# Tuning a minibinder against an Aeromonas methyltransferase

The target is a class I SAM-dependent methyltransferase from Aeromonas, possibly one domain of a larger protein. Its binding site spans helices, strands and loops, mixing hydrophobic side chains with polar and charged ones.

Target sequence: MVAPRRLLDVGAGSGRDAAFLAGLNSGNNVVAVEPCHALSALGQHHTRTLAVTWVNDSMPALSHVIGPFDLILLSAVWMHLSLADRPLALARLGELLSPQGYLVLSLRFPVSEQEARERAMFPVSLEEVECLARKEGLTILHASALQQDVMACGELSWQSLILGGTHARLP

Starting minibinder, 77 residues: MTIKEEFEELKKIVGISDEEMRKLIIEMLKYYKDFYGTYDIDNIDDFSKEELFELLENDEDLFQMGFTAIIMKKKKQ

Structure prediction before any mutation:
Amino acid sequence: MVAPRRLLDVGAGSGRDAAFLAGLNSGNNVVAVEPCHALSALGQHHTRTLAVTWVNDSMPALSHVIGPFDLILLSAVWMHLSLADRPLALARLGELLSPQGYLVLSLRFPVSEQEARERAMFPVSLEEVECLARKEGLTILHASALQQDVMACGELSWQSLILGGTHARLP
Amino acid sequence: MTIKEEFEELKKIVGISDEEMRKLIIEMLKYYKDFYGTYDIDNIDDFSKEELFELLENDEDLFQMGFTAIIMKKKKQ
């Protein structure tokens, strides 16, 4: 019998990704973190027949989230963390990650300083993540090529990263 | 690397077939359509692997979730 997987969706919004993850395998149990009560309420309704548990919590502390997790997803979350919060966030995510777990996150690059202010984005870089991950005993297992965001009219670029802990390997 | 190359490499690492990967991506796209109604899926079951990659290429969220789904598939092999 396959052991249940615990998955964490940080910034789950109205539950789109959490629902998909919960439906992939019957043994998946998703913890969905969303600080906005209105979005969380929509998500709770949309996932009411799925193995999704909603927690009102936020980065960087995630103080009410109980690990470990086999997958942690940060979809469009990282660029909104301040430089000061990023080391704290990654340390906490490392604590929450199971030894063979994966942390999946995206880096989103603003086109201009004005856009960054308007969208509350802080500069990101692969080098920064590499440095922070090393301090927490995490390694970058995969970094996608830098991509253009066609849905944003090609103005933004992004990159997906997979990080792993002590015993994690890409399968 | 192109998106196609990224997924082809991951498929090999996980050890799933082309058909298994195609079905997984279709499952994801159908789920997202049901949530937002943003994709035409009337004949999506007939889409080739290449046609599916074209959809993923244009959407960061779809790319990331397709990638994640493949990684999570390993326990089903």

All structures and outcomes here are computed, and none has been measured in the lab. Each candidate adds substitutions to the template, the best binder so far, and is compared with it. Residues belong to the binder unless assigned to the target.

## K76N

What happens when a lysine in the binder's tail becomes asparagine?

Result: K76N is predicted to be harmless, with no clear benefit. K76 has no stable partner, whereas N76 hydrogen-bonds to target R5 and N25. Bonds at an exposed tail may gain little over bonds to water. The starting design remains the template.

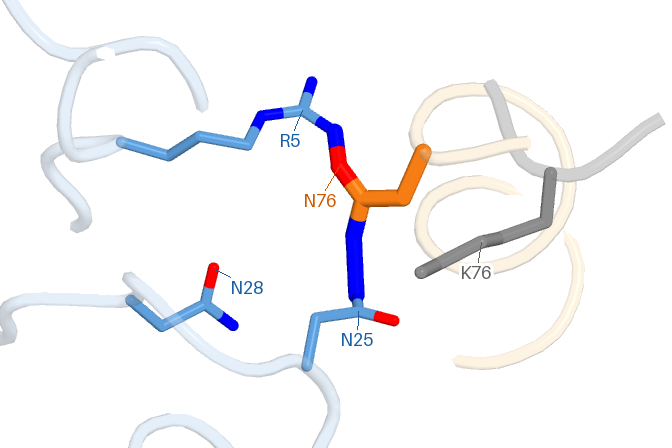
K76N near target R5, N25 and N28, with the old binder overlaid on the new pose, the old side chain gray, the new one orange and target residues blue. Each close-up shows one of several predicted models, with close polar atoms joined by dashes; the text goes by what most predictions agree on, which may be fewer bonds.

## E60N and K76N

What if that substitution is paired with an asparagine in helix 4?

Result: The pair comes out ahead in the prediction. E60 forms a salt bridge with target R108 and a hydrogen bond to target S106. The shorter, neutral N60 bonds to target Q147 and S160 instead, while staying against target W158. N76 rests on target N25.

Since K76N alone makes little difference, E60N probably drives the gain, perhaps because an amide is easier to bury than a charge. Both substitutions enter the template.

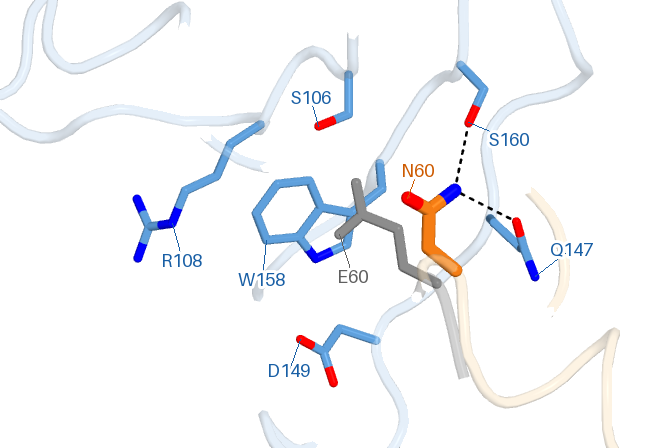
E60N with target S106, R108, Q147, D149, W158 and S160.

## I13F

How does an aromatic ring fare in helix 1?

Result: The predicted effect of I13F is positive. I13 only grazes target L170 and P171, while F13 lies against both and reaches target R169. The larger ring appears to fill space beside the target's C-terminal loop. F13 is carried forward.

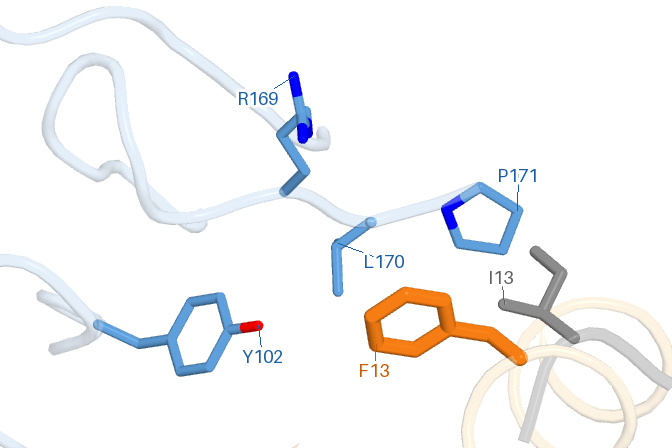
I13F with target Y102, R169, L170 and P171.

## L56Q

Can glutamine replace a leucine in helix 3?

Result: L56Q is expected to be a weaker binder. The backbone of L56 hydrogen-bonds to target Q147, but Q56 holds no lasting contact. Because that bond uses the main chain, leucine may act indirectly by positioning the helix. The template keeps L56.

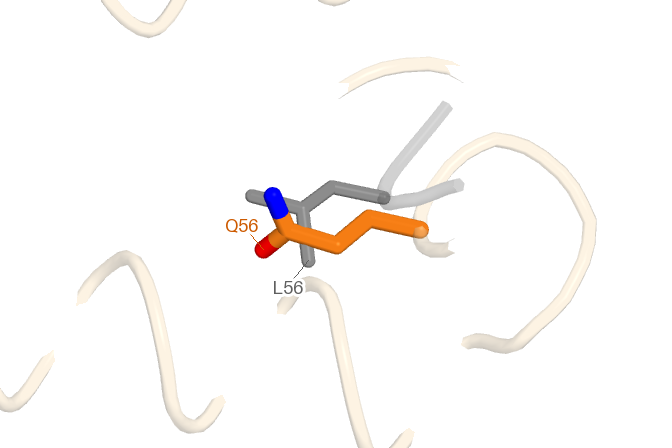
L56Q, with no target residue close enough to be drawn.

## M28Q

What does a polar side chain do at this helix 2 position?

Result: M28Q is predicted to be very harmful. M28 sits against target F20, and with glutamine the binder can no longer be placed reliably. An amide is similar in length to methionine but probably a poor partner for this hydrophobic surface. M28 stays.

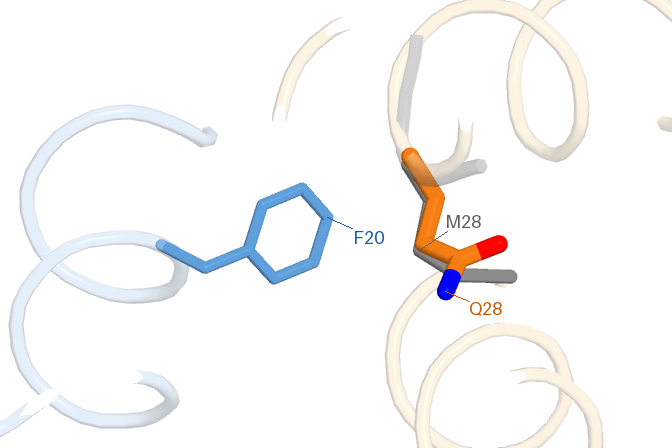
M28Q beside target F20.

## M65Q and M72L

What follows from replacing both methionines in helix 4?

Result: This candidate falls far behind in the prediction. In the template, M65 touches target D17, F20 and L21. M72 touches target R5, L24 and L71, and its backbone bonds to that arginine. The candidate has no dependable binding mode. Added polarity at 65 or branching at 72 could be responsible, and neither is kept.

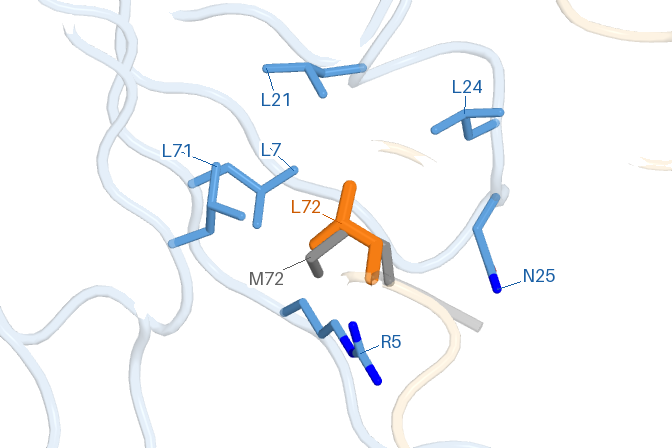
M72L with target R5, L7, L21, L24, N25 and L71.

## Y31I and K75A

How do smaller side chains fare in helix 2 and the tail?

Result: The predicted effect is strongly negative. Y31 covers target R16, A19 and F20, hydrogen-bonding to target H46 and the backbone of target R16. I31 retains only target F20. Position 75 moves from target M1 to target Y102 as the binder repositions. Losing tyrosine's ring and hydroxyl is a plausible cause, though K75A may contribute. The template stands.

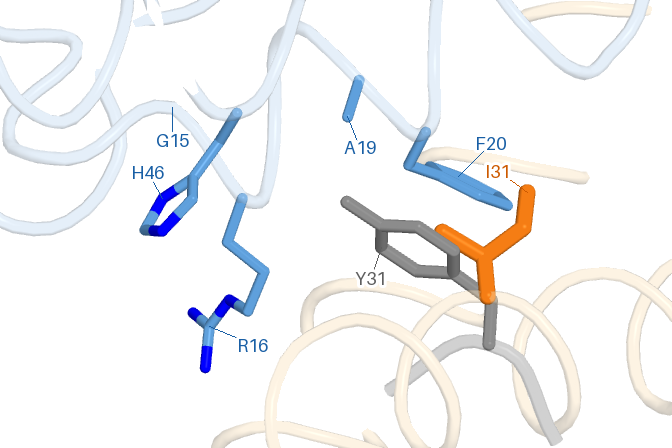
Y31I with target G15, R16, A19, F20 and H46.

## F35E and Q64N

What about an acid in helix 2 with a shorter amide in helix 4?

Result: Together they are predicted to be harmful. F35 contacts target R16 and H46, while E35 keeps only the arginine. Q64 touches target V104 and hydrogen-bonds to target S75, S160 and the L105 backbone. N64 keeps only target S160, suggesting insufficient reach. Either loss could explain the outcome, and both substitutions are dropped.

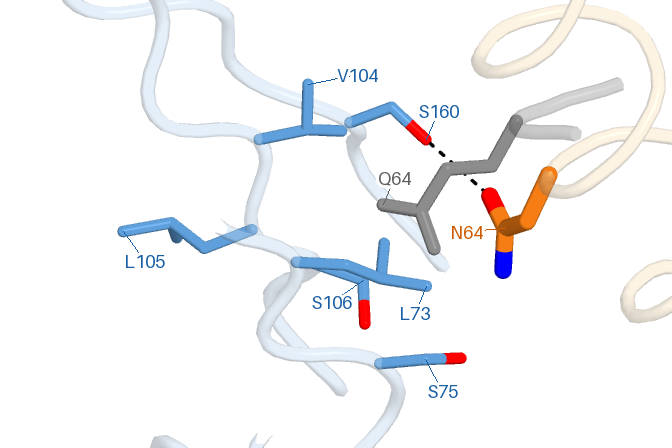
Q64N with target L73, S75, V104, L105, S106 and S160.

## A69H

How does histidine compare with alanine in helix 4?

Result: A69H is expected to be a much weaker binder. Both residues touch target F20 and L24, but with histidine, Y31 loses its packing against target R16 and Q64 its bond to target S160. A bulky, polar ring may wedge the surfaces apart. A69 remains.

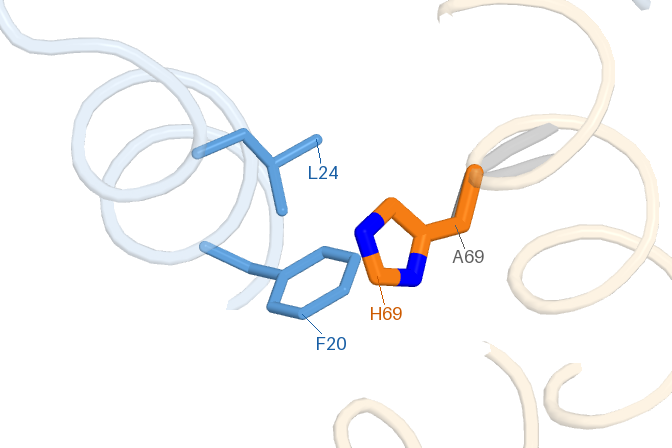
A69H beside target F20 and L24.

## Y32H

Can a smaller ring stand in for this helix 2 tyrosine?

Result: Y32H comes out far behind in the prediction. Y32 lies against target R16 and F20 and hydrogen-bonds to target D17. H32 merely brushes the arginine, apparently too short to do tyrosine's work. The template is unchanged.

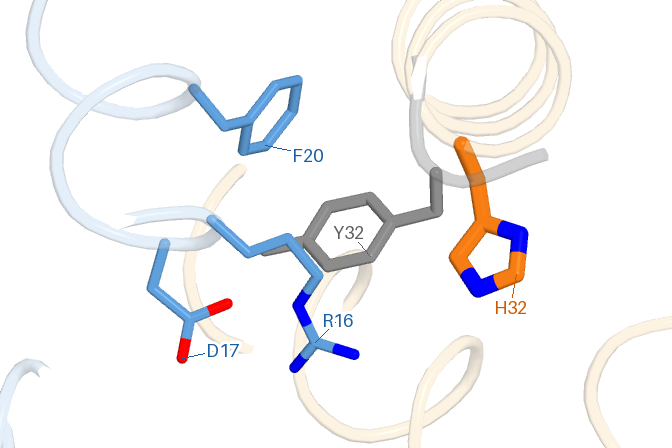
Y32H with target R16, D17 and F20.

## Y32Q

What about a flexible amide at the same position?

Result: The predicted effect of Y32Q is strongly negative too. Q32 contacts target R16 but loses target D17 and F20. Both replacements can form hydrogen bonds, so tyrosine's advantage likely lies in a broad ring that holds its hydroxyl at the right distance. Y32 stays.

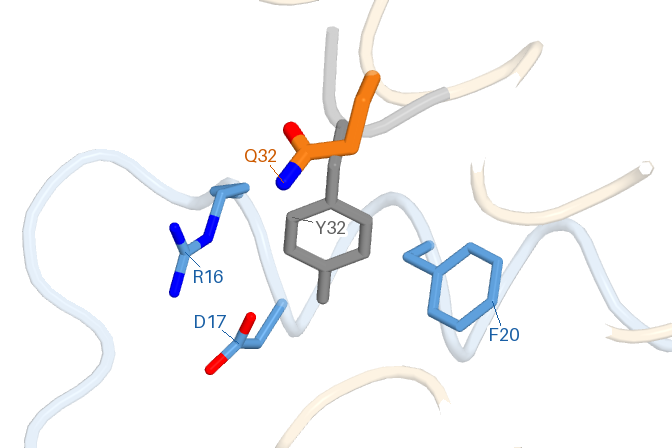
Y32Q with target R16, D17 and F20.

## L56Y

How does helix 3 respond to a large aromatic residue?

Result: L56Y is predicted to be very harmful. The backbone bond to target Q147 disappears, and Y56 finds no regular partner. The contacts don't explain the size of the drop, although both replacements suggest that leucine suits the binder's own packing. L56 is retained.

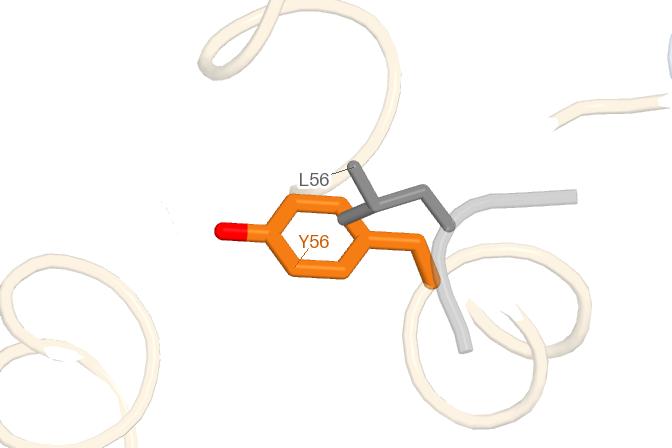
L56Y, with no target residue within drawing range.

## F35K

What does a positive charge do at position 35 in helix 2?

Result: F35K comes out behind in the prediction. Phenylalanine's contacts with target R16 and H46 give way to a lysine close to the positively charged arginine. Repulsion and lost packing probably both matter. The template keeps F35.

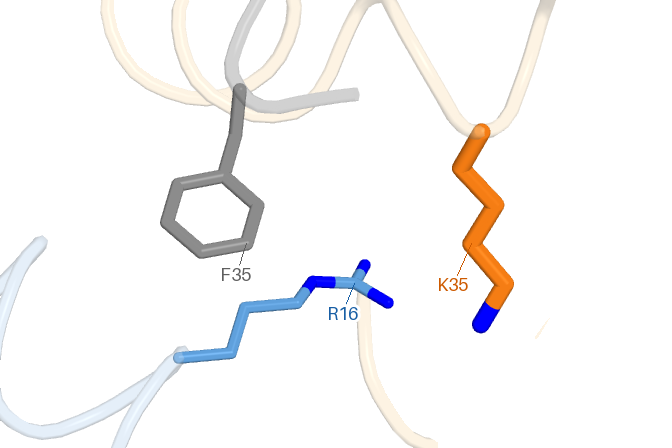
F35K near target R16, with the old binder overlaid on the new pose.

## F13V and F67Y

What if helix 1 loses a ring while helix 4 gains a hydroxyl?

Result: This candidate is expected to be a far weaker binder. F13 normally meets target R169, L170 and P171, and F67 meets target H142 and I162. After the substitutions, the binder's placement is uncertain. Valine may be too small, or the hydroxyl hard to bury, but their effects cannot be separated. Neither is adopted.

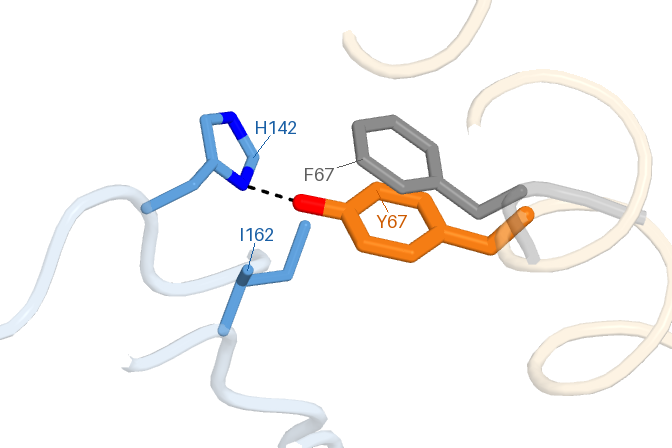
F67Y with target H142 and I162.

## M28A

How does a small nonpolar residue fare at position 28 in helix 2?

Result: The predicted effect of M28A is negative, though milder than that of M28Q. A28 still touches target F20, but the binder settles differently, pulling F13 off target R169 and P171. The position seems to need both hydrophobicity and bulk, and M28 remains.

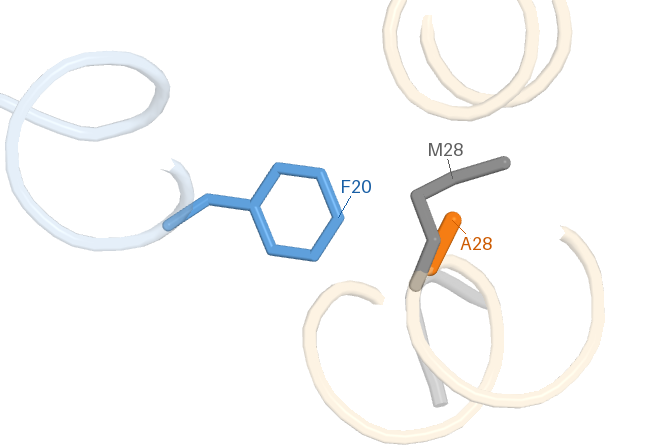
M28A beside target F20.

## L10Q and F35L

What comes of glutamine in helix 1 and leucine in helix 2?

Result: The pair falls far behind in the prediction. L10 lightly touches target L170, and Q10 is similarly tentative at target H142 and I162. Unlike F35, L35 misses target H46 and only skims target R16. Poorer arginine packing or a disturbed binder core could be responsible. The template holds.

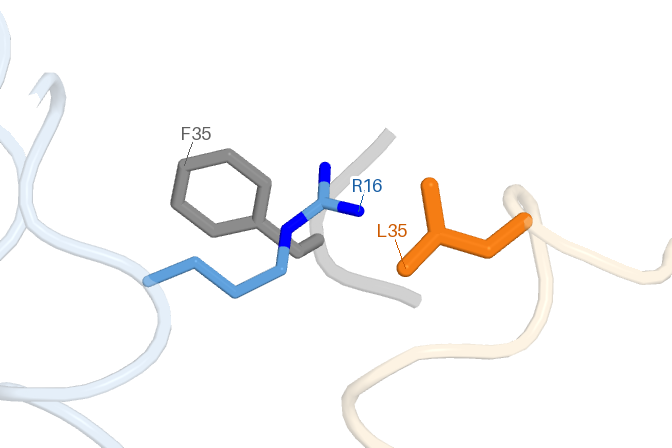
F35L near target R16, with the old binder overlaid on the new pose.

## Y36E

What happens when this helix 2 tyrosine becomes an acid?

Result: Y36E is predicted to be helpful. Y36 rests against target R16 and hydrogen-bonds to it. E36 preserves the contact and forms a salt bridge, joining the one from D61. Charge pairing likely suits this spot, while neighbouring aromatics still cover the arginine. E36 joins the template.

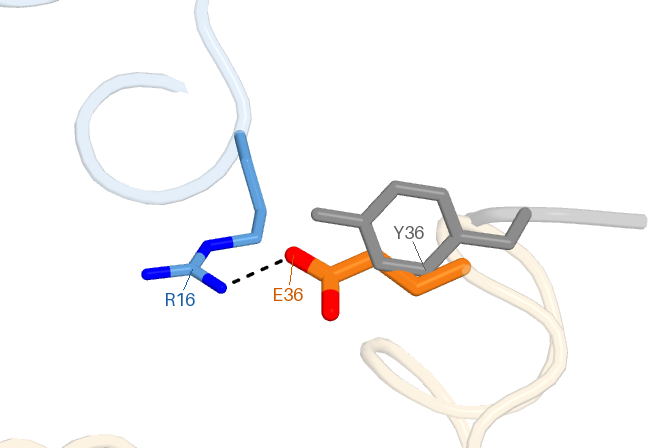
Y36E beside target R16.

## E6D

Does the length of an acid in helix 1 matter?

Result: E6D is expected to be a weaker binder. Like E6, D6 touches target S144 and hydrogen-bonds to target H142 and the A145 backbone. Elsewhere, N60 loses its bonds to target Q147 and S160, and Q64 its bond to that serine. The shorter acid may keep its partners by pulling the binder out of alignment. E6 stays.

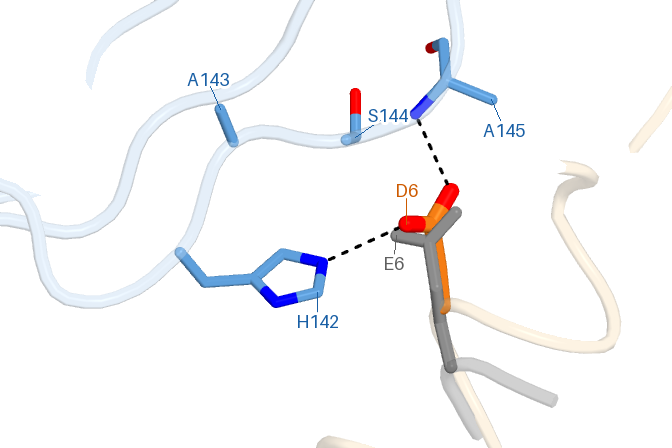
E6D with target H142, A143, S144 and A145.

## What this target wants

The best design carries I13F, Y36E, E60N and K76N. It comes out far ahead of the start in the prediction, with a confidently modelled interface.

Final sequence: MTIKEEFEELKKFVGISDEEMRKLIIEMLKYYKDFEGTYDIDNIDDFSKEELFELLENDNDLFQMGFTAIIMKKKNQ

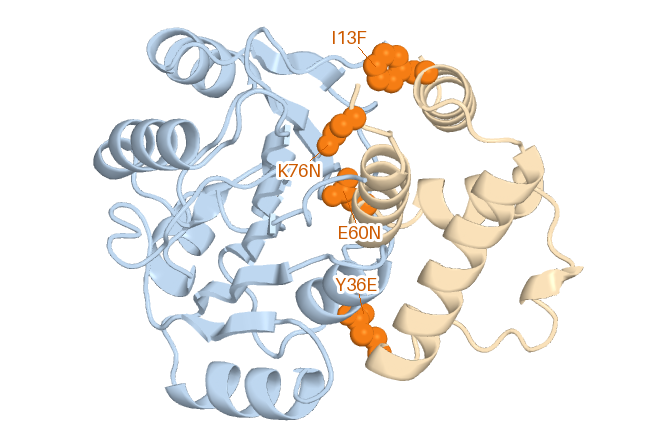
The final complex, with the target pale blue, the binder pale orange and side chains that differ from the start as orange spheres.

Around target F20, the predictions favor fitted hydrophobic residues: methionine at 28 and a small alanine at 69, with M65 and M72 extending the modelled patch. Around target R16, they favor aromatics at 31, 32 and 35 and glutamate at 36, alongside D61. Tyrosine at 32 also reaches target D17.

Along the target's strands and loops, the preferred design uses a neutral asparagine at 60, glutamine at 64 and the longer acid at 6 for hydrogen bonds. Phenylalanines at 13 and 67 supply packing, and leucine at 56 appears to support a backbone bond. Support for positions 31, 64, 65, 67 and 72 is less direct, since they change only in pairs.

The predictions argue against polar replacements at 28 or 69, lysine at 35 beside target R16, shrinking residues 6, 28 or 32, and glutamine or tyrosine at 56. Extra hydrogen bonds from the tail bring little predicted benefit on their own.